Redesigning a nanobody against an acylphosphatase

A phenylalanine sits between a threonine and a proline, just past the end of a helix, in an acylphosphatase from Verrucomicrobiota. That protein is our target, and the binder is a nanobody. All structures and outcomes here are computed predictions, which no experiment has checked.

Target: MKKRIFFLKCLYEGDVQGVGFRYKAFQFAQTFPVKGFIKNMPDGRVQLEVEGESTDVLAFKKALDQAMTSHIQHTTVENTWRTASFASFDIAH

Starting nanobody: EVQLVESGGGLVQAGESLRLSCAASGSISSFRLVGWYRQPPGKQREGVAAIIVLGPLAYAESVKGRFAISKANAKNTVYLQMNSLRPEDTAVYYCKVFYGPREYWGQGTQVTVSS

The two are predicted to dock like this:
């Protein structure tokens, strides 16, 4: 059977760039079995893409959201099930 | 190395409860994530519940309010209390621990819920 895993894409709006958001996400990603990336977008948003077991990914997102709650004004969330495509969790540029 | 042994699975009727146990070799207080996962017949494995050490709980939407994950550090055991079981909860249930970058999985325990 081909293995499909949970994939989550988030677009964070607010005071989210220049406040350590990407490094906080990278630090948390080392304590969860998740892979993906986080990057600043030219329009001022932060993009997160993360994959893994569904409850692992959701726990990671919850931990990150809680740590950055004072900076986040809005989050757009999309999810799907797909074949894994990331080898690690990285800060993208 | 960490070894995990699940127990408590079986055949039950819809509406009944089961408590799954996962005994770990070594101290579970050292793991950054512990969780329960299931593979329904003919489907891929999916997450059920996870605990981060000193962090939040996460549950699959389909089990919220019915299942509860917990741990007893003194017993090196992780539990899954499954209430109000439904036929769609039928699956092999696995426990996992994460002590990054390493993941450790149990062999699984079968849960079958008949209508």

Numbering runs sequentially along each chain and follows no antibody scheme. Changes always refer to the nanobody.

We begin with P56I in CDR2, which is predicted to strengthen binding. The starting design has no reliable docked position, whereas I56 rests against K62, A63 and Q66 on a target helix. Isoleucine probably suits the alanine and the hydrocarbon stems of its neighbors, and losing proline may also free the loop. We keep the change.

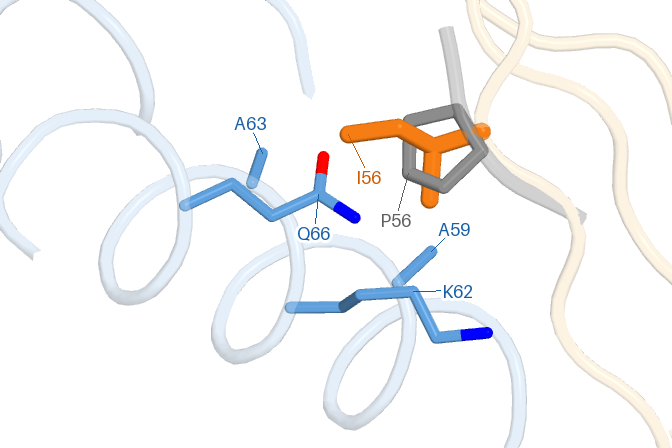
P56I beside target A59, K62, A63 and Q66, with the old side chain gray, the new one orange and target residues blue. Each close-up shows one of several predicted models, with close polar atoms joined by dashes; some don't hold up in repeat predictions, and the text doesn't count them.

The next round pairs R32Q in CDR1 with A58V in CDR2. In a word, the prediction is better. Q32 lies against target T31, as arginine did. The bulkier V58 keeps target T55 and A59 but loses L58, while binder E103 comes near the like-charged target D56. These contacts offer no clear explanation, and neither change can take the credit alone. Both carry forward.

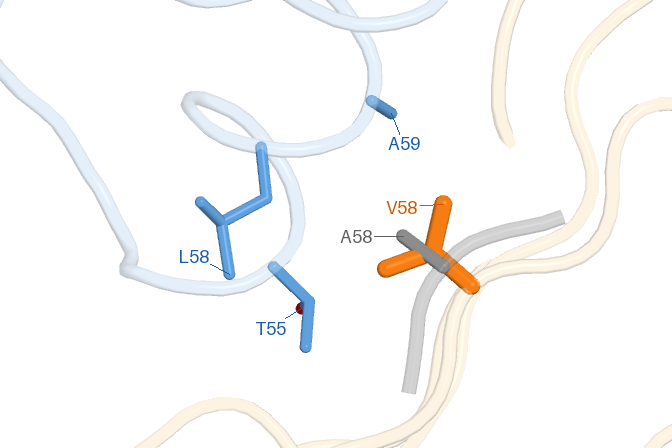
A58V beside target T55, L58 and A59.

The F98L variant, changed in CDR3, shows greatly reduced binding in the model. F98 lies across target T31, F32 and P33, but with leucine the nanobody has no dependable placement. A flat aromatic ring likely covers the target's phenylalanine and proline in a way that a smaller, branched chain cannot. F98 stays.

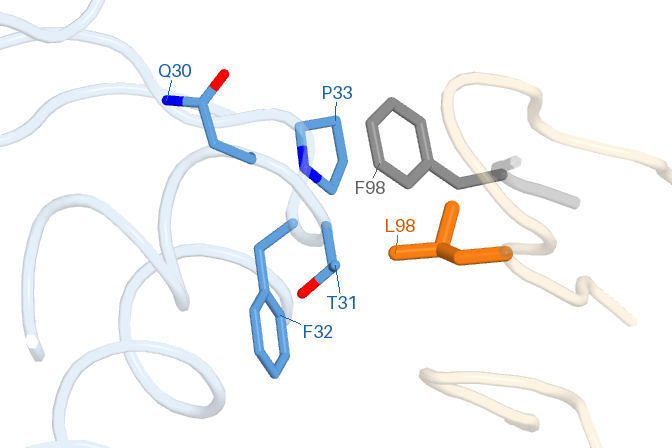
F98L beside target Q30, T31, F32 and P33.

With P101R, also in CDR3, binding is expected to increase. Proline had no lasting contact, and arginine only grazes target Q30, while binder L33 loses its contact with target P33. So slight a touch hardly explains the gain, which might instead come from altered loop shape. R101 joins the best design so far.

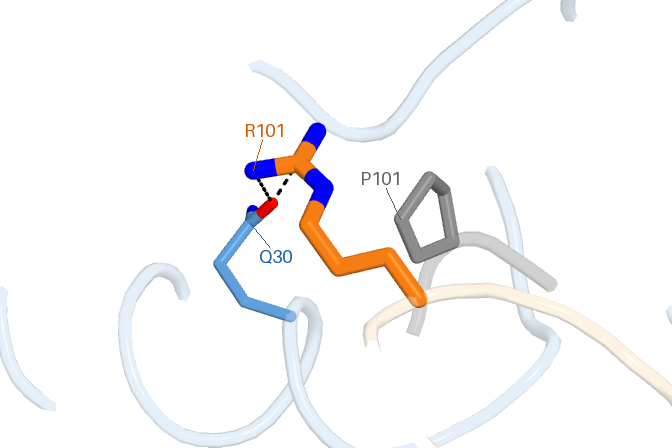
P101R beside target Q30.

If F98Y is made, binding is likely to be poorer. Tyrosine meets the same target residues as phenylalanine, T31, F32 and P33, so the contacts do not explain the loss. Its added hydroxyl may be awkward to accommodate, and we leave it behind.

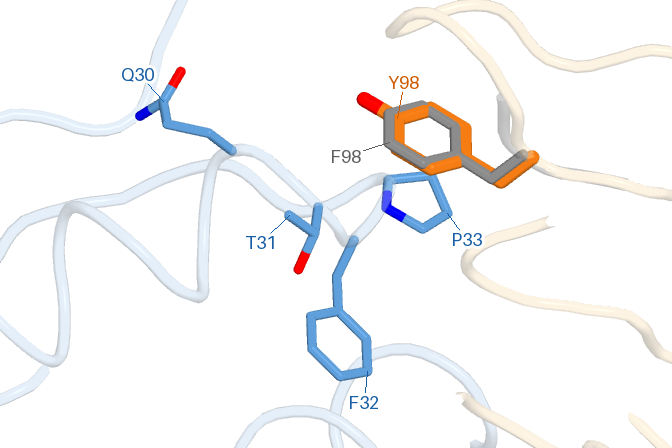
F98Y beside target Q30, T31, F32 and P33.

In the F98Q variant, the predicted association is far weaker than in the best design so far. The ring's packing on target T31, F32 and P33 gives way to uncertain docking. A flexible, polar amide is presumably a poor cover for this mostly nonpolar patch, so it is discarded.

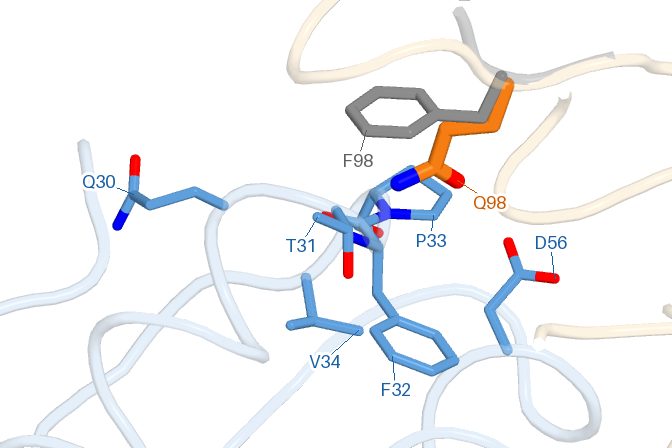
F98Q, laid onto the earlier design's pose, beside target Q30 to V34 and D56.

F98W is predicted to weaken binding sharply. Tryptophan is aromatic, yet the complex no longer settles into a clear arrangement. Its double ring may be too large for the space F98 fills against target T31, F32 and P33. We retain phenylalanine.

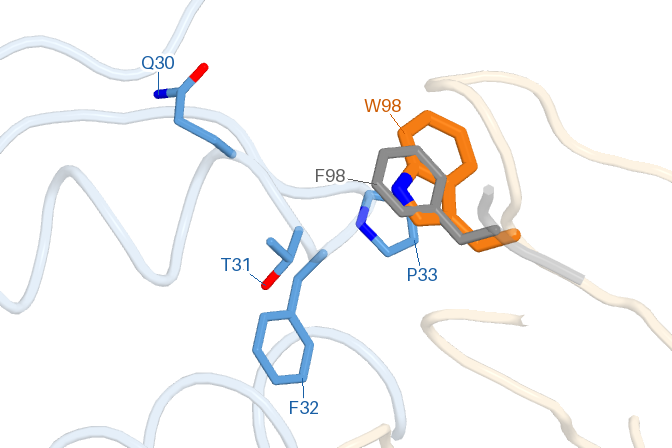
F98W beside target Q30, T31, F32 and P33.

For K96L and F98I together, both in CDR3, the forecast is much worse. They remove lysine's salt bridge to target D56 and the ring on target T31, F32 and P33, leaving no trustworthy docking. This round cannot divide the blame, and neither change is kept.

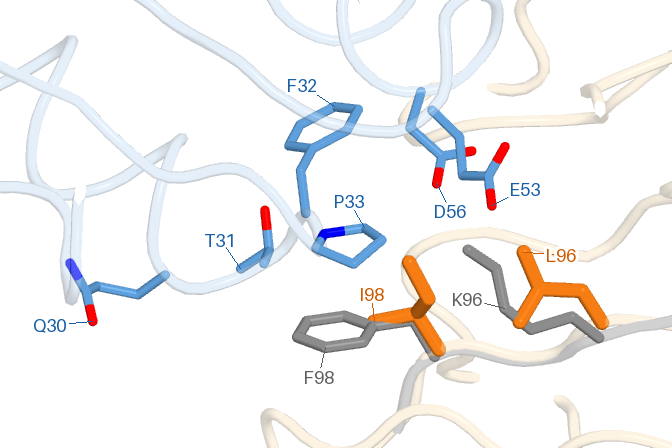
K96L and F98I, laid onto the earlier design's pose, beside target Q30 to P33, E53 and D56.

The K96Y variant shows a steep fall in modelled binding. Tyrosine cannot replace the salt bridge to target D56, and the nanobody's position becomes uncertain even with F98 present. This acidic spot appears to need a positive partner, so K96 remains.

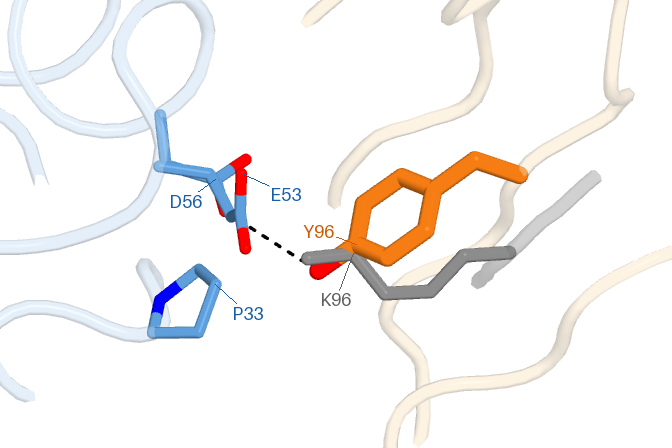
K96Y beside target P33, E53 and D56.

Back in CDR2, I56H is expected to decrease binding. Histidine makes a hydrogen bond to target Q66 but gives up isoleucine's packing on K62, A63 and Q66. A bond that water could also supply probably does not repay the lost nonpolar contact. We stay with I56.

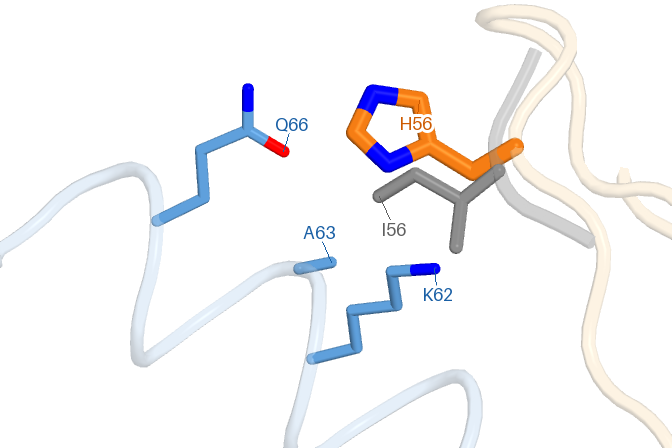
I56H beside target K62, A63 and Q66.

If F98I is made alone, binding is likely to be far poorer. The ring on target T31, F32 and P33 is gone, and so is any reliable docking, although K96 is intact. As with leucine, being hydrophobic seems insufficient without the right shape. The change is dropped.

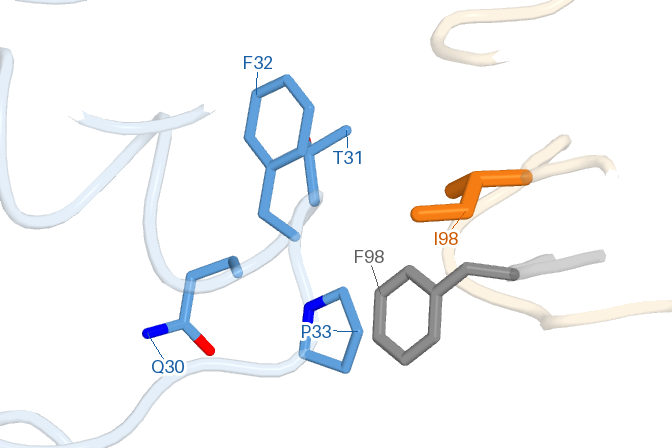
F98I beside target Q30, T31, F32 and P33.

With F98D, the computed hold on the target is much weaker. No convincing complex replaces the packing on target T31, F32 and P33. Aspartate is short and charged, likely costly to bury there and possibly repelled by target D56. It is not adopted.

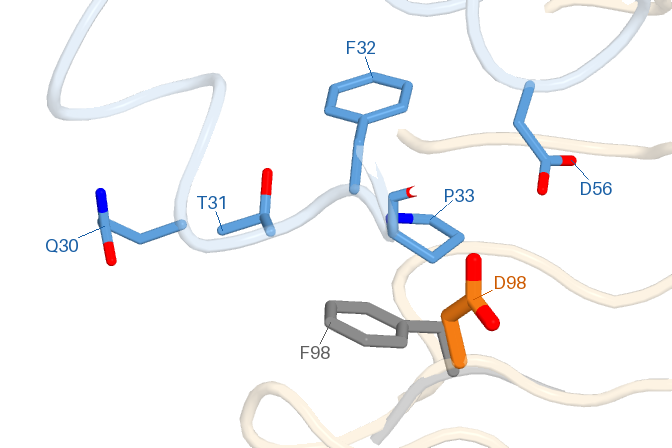
F98D, laid onto the earlier design's pose, beside target Q30 to P33 and D56.

Combining V58A with F98V is predicted to weaken binding severely. Both side chains shrink: V58 had been touching target T55, L58 and A59, and F98 the patch around F32. Docking becomes unreliable. Earlier rounds make the lost ring a plausible cause, but neither change is isolated here, and both are set aside.

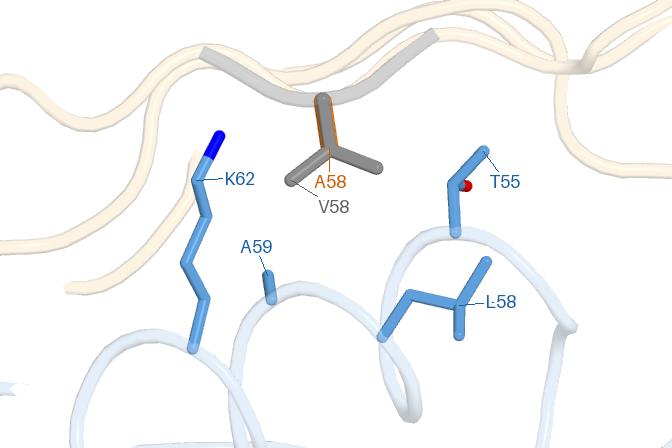
V58A, laid onto the earlier design's pose, beside target T55, L58, A59 and K62.

For I52H in CDR2, the predicted verdict is much better. Isoleucine touched only target F32. Histidine packs against both T31 and F32 and hydrogen-bonds to T31's side chain and backbone. Elsewhere, binder L33 regains target P33, binder R45 meets target E53, and binder I56 reaches target A59. Unlike histidine at 56, this one adds polar bonds while preserving packing, which probably seats the whole nanobody more snugly. We carry it forward.

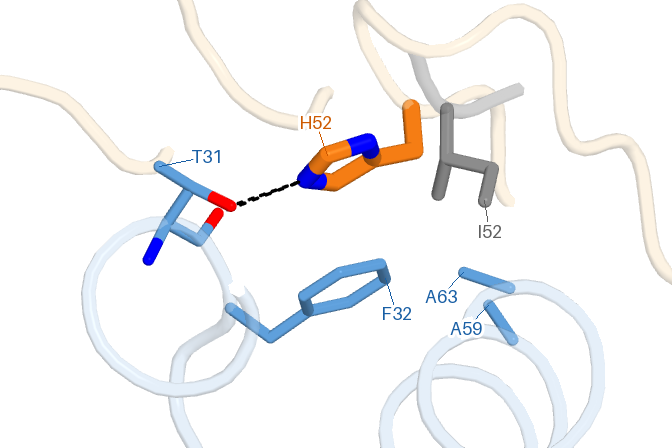
I52H beside target T31, F32, A59 and A63.

The Y59H variant, also in CDR2, shows essentially unchanged binding in the model. Either ring merely brushes target T55, suggesting that this position contributes little. Y59 stays.

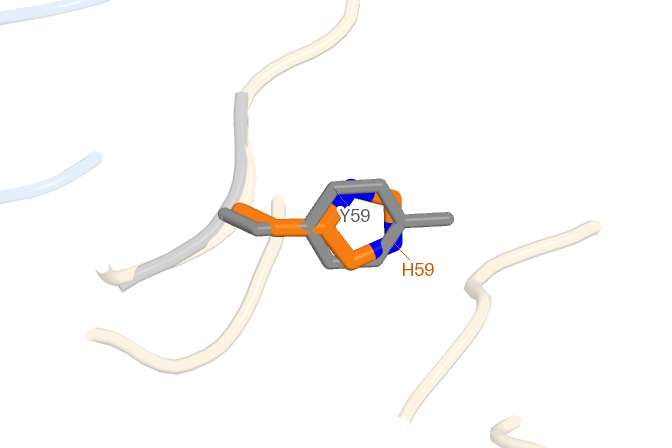
Y59H, with no target residue close enough to be drawn.

With R101Q in CDR3, binding is expected to stay about level with the best design so far. Arginine's faint contact with target Q30 becomes a hydrogen bond to its backbone, perhaps too exposed to add much. The positive charge seems dispensable, but with no clear gain we keep R101.

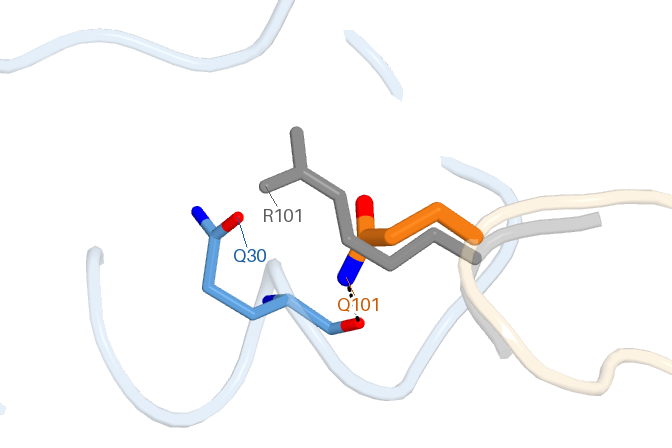
R101Q beside target Q30.

The best design overall carries R32Q, I52H, P56I, A58V and P101R. It is predicted to bind far better than the start, with a confidently modelled interface.

Final nanobody: EVQLVESGGGLVQAGESLRLSCAASGSISSFQLVGWYRQPPGKQREGVAAIHVLGILVYAESVKGRFAISKANAKNTVYLQMNSLRPEDTAVYYCKVFYGRREYWGQGTQVTVSS

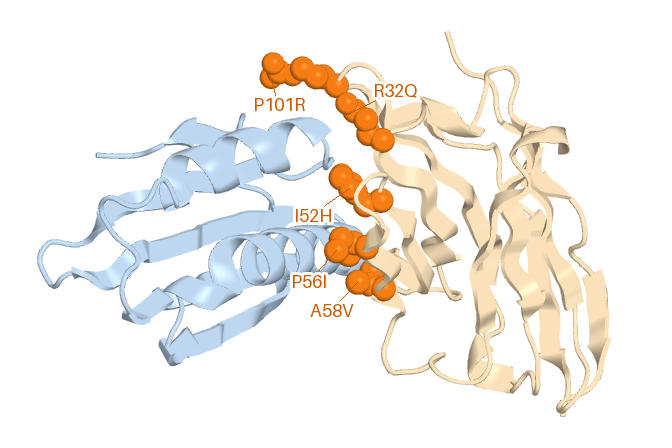
The whole final complex, with the target pale blue, the binder pale orange and side chains that differ from the start as orange spheres.

Against target T31, F32 and P33, the predictions favor phenylalanine at binder position 98, with histidine at 52 to pack and hydrogen-bond at the helix end. They favor a positive lysine at 96 opposite target D56. Along the target helix from T55 to A63, they favor nonpolar packing from isoleucine at 56, with valine at 58 supported only as part of a pair. The modelled framework contributes too, though it is untested: binder Y37 hydrogen-bonds to target D56, and binder R45 forms a salt bridge with target E53.

Binder positions 59 and 101 look more forgiving, though arginine is predicted to do better than proline at 101. The predictions argue against smaller, larger or more polar replacements for F98, against removing the charge at 96, and against trading the packing at 56 for a lone hydrogen bond.